Designing a small protein binder for SarZ

The site on the bacterial transcriptional regulator SarZ poses a mixed chemical problem. Its helices present leucine, isoleucine, methionine and valine, which need covering, beside lysine, arginine, glutamate and amide side chains, which need water or a polar partner. A binder has to accommodate both. All structures and binding effects here are computed, not measured.

The target sequence is: MELKKTVDFHIKSTWHAITRMYNNIASKYDISQTIGYVLINIAKEGTPATKIAPLMGMEPTSLSRLLKNIEAKGLIYRKGDEDDKRIVRIYLTDEGIAKRKIAKQTILNFNEKLMQRLSNEDVKHMVKVFDIIKQCVHDEIGENINDLENNN

The starting binder is: QKFSLEDFDVDSDDDMEDIKEFAEYLVKKLEEHNGTKFTPEEAEKIKELFVAMLALFFGMDPAAVNQ

Computed backbone of the complex, before any changes:
């Protein structure tokens, strides 16, 4: 059996192609896709540094290194929480806000263009295929898949 | 009702609502482009898929968005 004929291979390959596309676009604005994701997950009122890693599914040490890089680019700053100074909140700079907007617009624009190339039948089949895949995963793992989908 | 990218506020602090509104927009654009409508059940399932997909591209945990 050829691995290039598996569903897993095609899903992973397509994700990598989309990721490369987003990184190519992001580089024009002196950021990466990953930096764009962090900026998107910072609220205008600031976000506690401890809340960002879970939102993104990242390890705290990996996020800490990334935040230092983003700060060095002048896109974020840090400030103590007004109510609890032990809490460090991450805020966007004006340039960080501008880059966040570009990151969101890039994602929305690509998805709109993609949808214009799909028929309603294509989209219905896509939903069915992903529902079947999720059901097969659920059946293989049993109750653990429900915990993964609903565990916050 | 304003479901245009020109009217979509990407600076909103409510990203969950923005994602849901954009997912609804995408369903409507599909119906307009293809000249047919989904059933309500089909539209809901398609919106759920788009919300999960958009959450992933926004760097969010898809499980957290659908809650």
């Amino acid at each position: 059996m050829e691995l290039k004929k598996t569903v897993d291979f095609h899903i992973k390959s397509t994700w990598h192609a989309i990721t490369r596309m987003y990184n190519n676009i992001a580089s024009k604005y002196d950021i990466s896709q990953t930096i764009g994701y962090v900026l998107i997950n910072i609220a205008k009122e600031g976000t506690p540094a401890t809340k960002i890693a879970p939102l993104m599914g990242m390890e705290p040490t990996s996020l800490s290194r990334l935040l230092k890089n983003i700060e060095a680019k002048g896109l974020i700053y840090r400030k103590g929480d007004e109510d609890d100074k032990r809490i460090v909140r991450i805020y966007l700079t004006d340039e960080g806000i501008a880059k966040r907007k570009i990151a969101k617009q890039t994602i929305l624009n690509f998805n709109e263009k993609l949808m214009q190339r799909l028929s309603n039948e294509d989209v219905k089949h896509m939903v069915k295929v992903f529902d079947i895949i999720k059901q097969c995963v659920h059946d293989e793992i049993g109750e653990n898949i429900n915990d993964l989908e609903n565990n916050n | 009702q304003k479901f245009s990218l020109e009217d979509f506020d990407v600076d909103s602090d409510d990203d969950m609502e923005d994602i849901k509104e954009f997912a609804e927009y995408l369903v409507k654009k599909l119906e307009e482009h293809n000249g047919t409508k989904f059933t309500p059940e089909e539209a809901e399932k398609i919106k759920e898929l788009f919300v999960a997909m958009l959450a992933l591209f926004f760097g969010m945990d898809p499980a957290a968005v659908n809650q």

Each mutant is built on the current lead, the best design so far, and compared with it. Residues belong to the binder unless marked as the target's.

The first mutant is D11W/F38Y/M53T/G59N. F38 packs on target N120 and K124, M53 and G59 only graze the target, and D11 has no steady contact. Per the model, these swaps probably impair recognition. No reliable bound arrangement emerges, so the cause cannot be traced, and the starting design remains the lead.

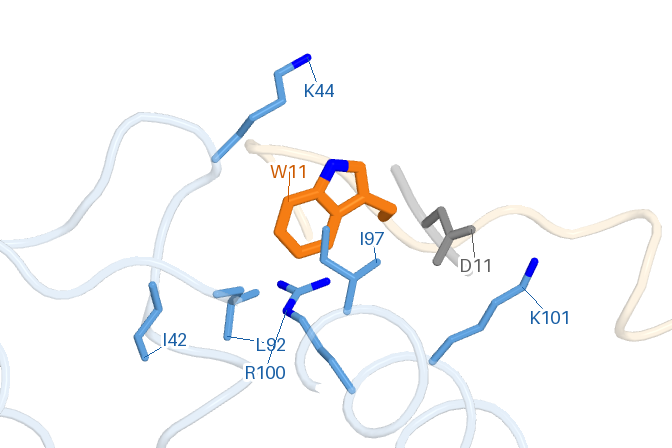
D11W is shown with target K44, I97, R100 and K101, with the old side chain gray, the new one orange and target residues blue. Here and below, any dashes link polar atoms that lie close in one sampled model; the text goes by what most predictions agree on, which may be fewer bonds.

F8W enlarges a loop residue resting on target L108. Once it is introduced, predicted binding is neither tighter nor weaker. Tryptophan covers the same leucine, suggesting that the larger ring has little to add. The swap is not kept.

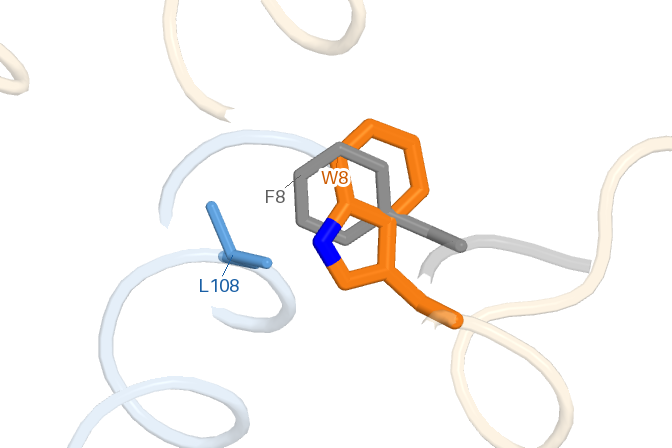
F8W is shown with target L108.

In F22L/F38M/E42K/A64G, F22 starts on target L108, F38 on target N120 and K124, and E42 in a salt bridge with that lysine, while A64 has no steady partner. Predicted binding goes down, and the mutant is dropped. The model cannot place it confidently. Charge repulsion and the loss of aromatic rings are both plausible causes.

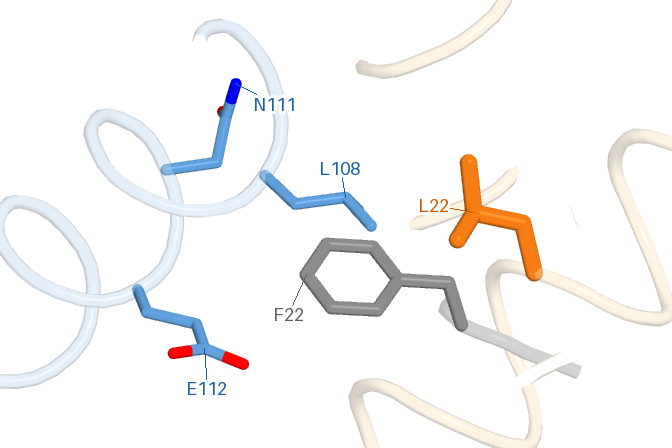
F22L is shown with target L108, N111 and E112.

K29L replaces a first-helix lysine that only brushes target E112. The model points to a probable improvement, making this the current lead. Leucine packs against E112, and nearby L26 gains contact with target N111. A glutamate has carbon atoms to cover as well as a charge, which may explain why leucine suits it.

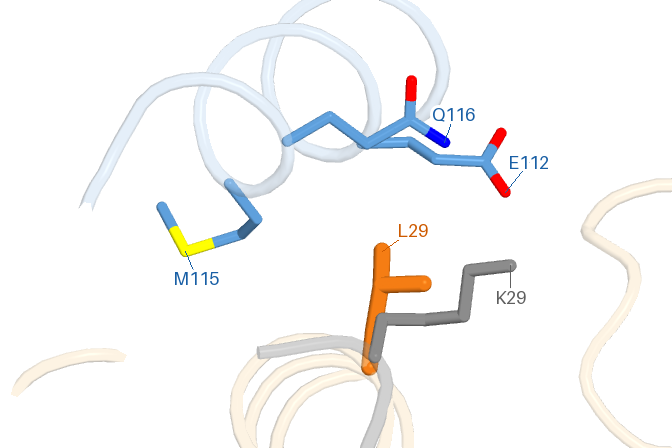
K29L is shown with target E112, M115 and Q116.

D15S removes an aspartate that forms salt bridges with target R100 and K104. It yields a tighter predicted binder and is carried forward. Serine hydrogen-bonds to the backbone of target I40, while D18 pairs with target K104 and the D11 backbone bonds to target R100. Neighbors apparently take over the aspartate's partners, making its salt bridges dispensable.

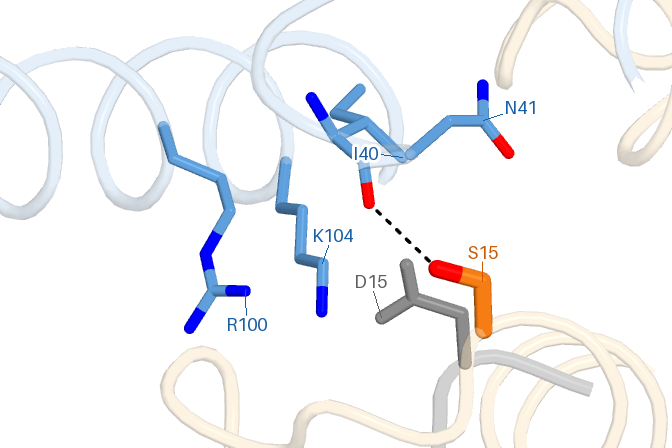
D15S is shown with target I40, N41, R100 and K104.

F57I changes a second-helix ring packed among target W15, I18, Y22 and I107. Predicted affinity falls, so phenylalanine stays. Isoleucine gains a backbone hydrogen bond to target Y37 but loses target W15 and I18. It is probably too short to fill this hydrophobic patch.

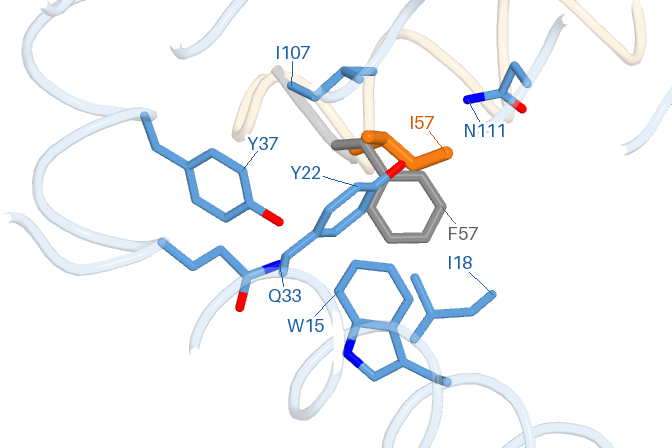
F57I is shown with target W15, I18, Y22 and I107.

T36E alters a loop residue that hydrogen-bonds to target N120 through both backbone and side chain. Per the model, it probably enhances recognition, and it joins the lead. Glutamate retains only the backbone bond, so the contacts do not explain the gain.

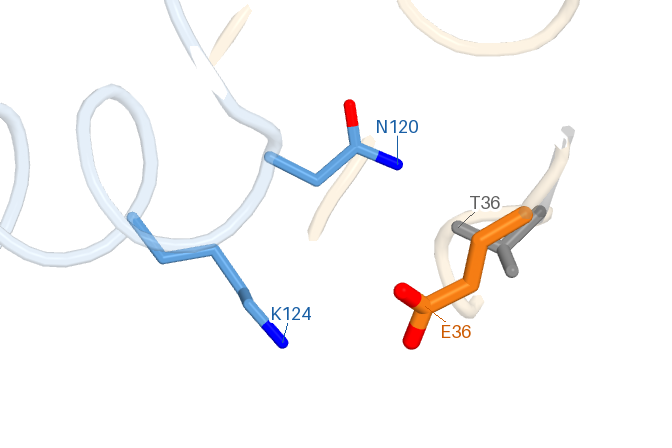
T36E is shown with target N120 and K124.

L5M replaces a leucine lying against target L108, N109 and E112. With methionine there, the binder is expected to hold about as well as the current lead, which stays unchanged. M5 has no steady contact, suggesting that the leucine's packing contributes little.

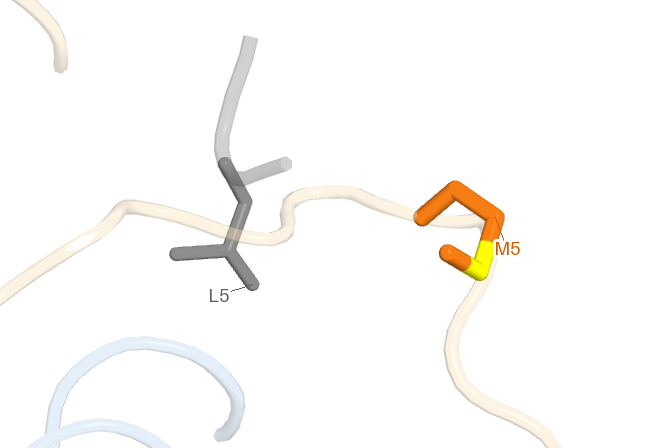
L5M is shown with the old binder laid onto the new pose and no target residue near enough to draw.

L30S/I46Q/L56F changes L30, which packs on target M115, L118 and V123, I46, which packs on target V123 and V127, and L56, which grazes target Y37. Modelled binding drops sharply, and the mutant is discarded. S30 hydrogen-bonds to target N120, Q46 keeps only target V123, and F56 reaches target W15. Putting polar groups against a hydrophobic patch is the likely cost, though no swap is tested alone.

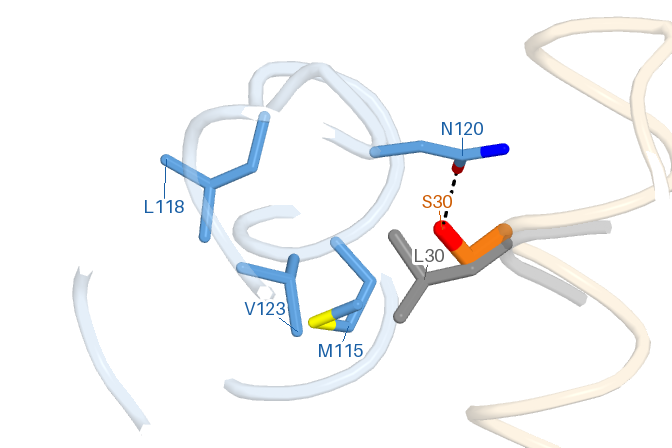
L30S is shown with target M115, L118, N120 and V123.

L5A/L30V shortens two leucines, one on target L108, N109 and E112, the other on target M115, L118 and V123. The result is a probable improvement in computed binding, and both are kept. The A5 backbone hydrogen-bonds to target Q105 and E112, while V30 packs on target M115, N120 and V123. Alanine may let the loop settle closer while valine preserves nonpolar cover, but their effects cannot be separated.

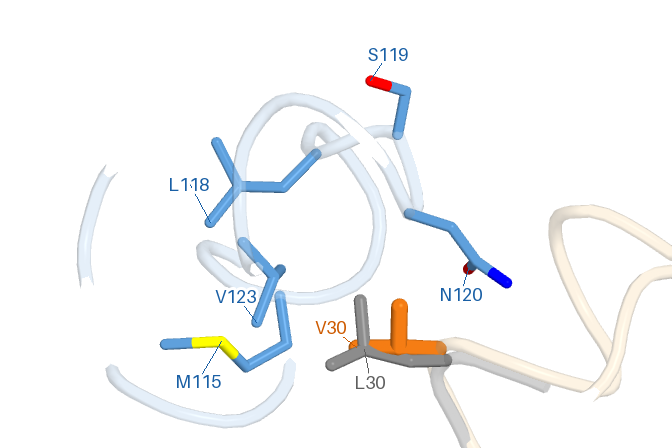
L30V is shown with target M115, L118, N120 and V123.

In D13Q/E42A/F58Q, D13 and E42 start in salt bridges with target R100 and K124 respectively, and F58 packs among target I40, K104, I107 and L108. These swaps yield a much looser predicted binder and are rejected. Both bridges vanish, and Q58 retains only target I40 and I107. Lost charge pairing and lost hydrophobic cover may both contribute.

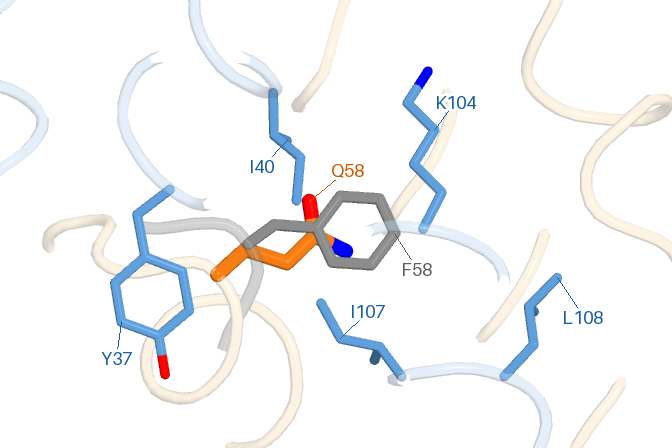
F58Q is shown with target I40, K104, I107 and L108.

H33N/I46V/L49F/A64V involves H33, bonded to the backbone of target Q116, I46 on target V123 and V127, L49 on target M126, V127 and F130, and A64, which has no steady contact. Predicted affinity rises, and all four enter the lead. N33 preserves the hydrogen bond, V46 keeps target V123, F49 covers the same residues as leucine, and V64 reaches target L55. The smaller valine at 46 may make room for the ring at 49, although the gain belongs to the set.

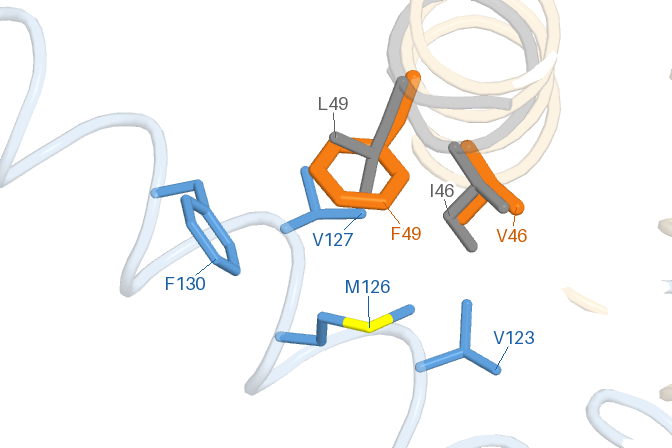
L49F and I46V are shown with target V123, M126, V127 and F130.

A5L/V30Q/N33K lengthens three residues. A5 bonds through its backbone to target Q105 and E112, V30 packs on target N120 and V123, and N33 bonds to the backbone of target Q116. Per the model, recognition is probably severely impaired, so the lead stands. Q30 and K33 find new hydrogen bonds to the target backbone, but position 30 leaves target V123 and position 5 loses its backbone bonds. The added bonds apparently cannot repay those losses.

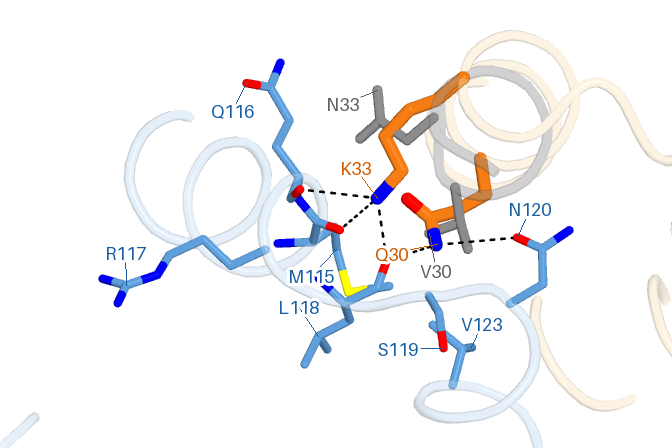
V30Q and N33K are shown with target M115, Q116, L118, N120 and V123.

E6F/N33M/N34I/F57Y changes E6, hydrogen-bonded to target N109, N33 and N34, bonded to target Q116, L118 and N120, and F57 in its hydrophobic patch. Once these swaps are introduced, predicted binding is far weaker, and none is kept. Y57 retains the same packing partners, but F6, M33 and I34 lose the hydrogen bonds, which offers a likely explanation.

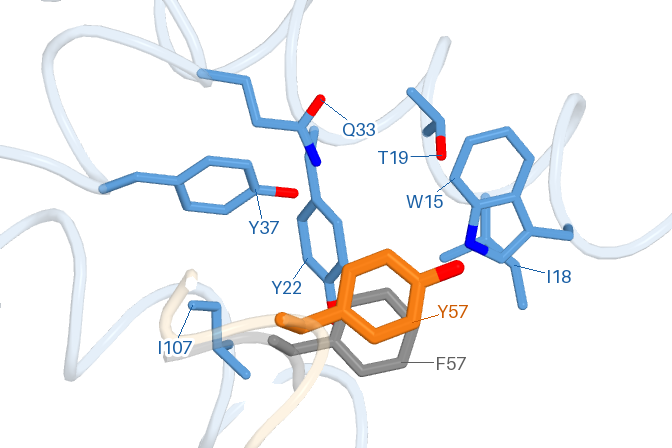
F57Y is shown with target W15, I18, Y22 and I107.

M16I/D18L/M60I replaces M16, which has no steady contact, D18, salt-bridged to target K104, and M60, which skims target N41 and L55. Predicted binding goes up, and the mutant becomes the current lead. I16 stays clear of the target, L18 only brushes target K104 and L108, and I60 skims the same residues as before. With the salt bridge gone, the contacts offer no clear reason.

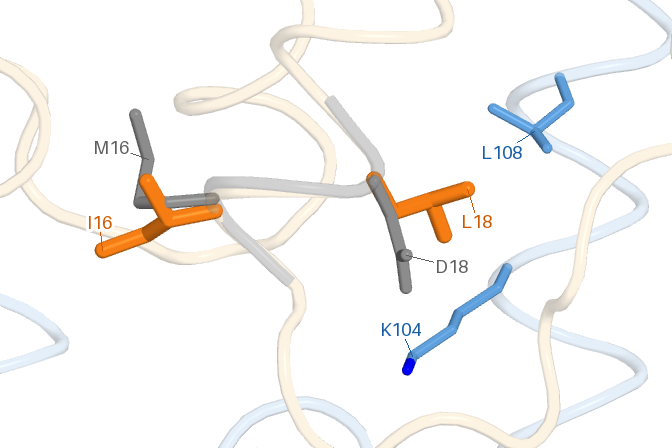
D18L and M16I are shown with target K104 and L108.

In E31D/L56I/F57Y, E31 and L56 start in light contact with target N120 and Y37 respectively, and F57 packs on target I18, Y22 and I107. The model indicates a large impairment, and the swaps are dropped. D31 and the I56 backbone gain hydrogen bonds, but Y57 trades target I18 and Y22 for target W15, and the E36 and F58 backbones lose their bonds. Tyrosine's hydroxyl may suit this patch poorly, though F57Y never appears alone.

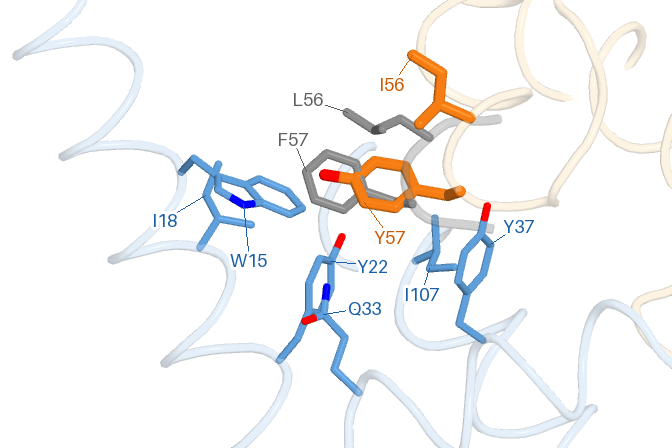
F57Y and L56I are shown with target W15, I18, Y22 and I107.

The best design overall carries L5A/D15S/M16I/D18L/K29L/L30V/H33N/T36E/I46V/L49F/M60I/A64V. It has a confidently modelled interface and is predicted to bind far better than the start.

Its sequence is: QKFSAEDFDVDSDDSIELIKEFAEYLVKLVEENNGEKFTPEEAEKVKEFFVAMLALFFGIDPAVVNQ

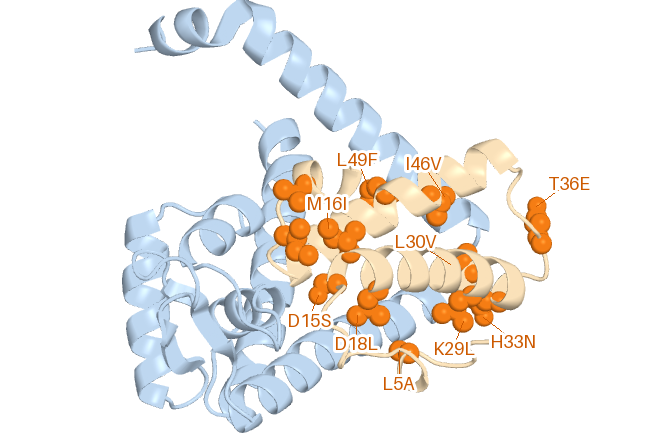
The final complex is shown with the target pale blue, the binder pale orange and the changed side chains as orange spheres.

For SarZ, the predictions favor a hydrophobic center with polar anchors around it. F57 and F58 cover target I18, Y22, I40, I107 and L108, with F8 and F22 also on that leucine. V30, V46, F49 and F50 cover the patch formed by target M115, V123, M126, V127 and F130. Leucine suits position 29, beside target E112.

Around this center, the favored design has a small residue at 5, serine at 15, glutamate at 36, and hydrogen-bonding side chains at 6, 33 and 34. It retains acids at 11, 13 and 42, facing target K101, R100 and K124, although the salt bridges from 15 and 18 appear expendable.

The predictions argue against isoleucine at 57 and, less certainly because the swaps come in groups, against tyrosine there, polar residues at 30, 46 or 58, and nonpolar replacements for the hydrogen-bonding anchors.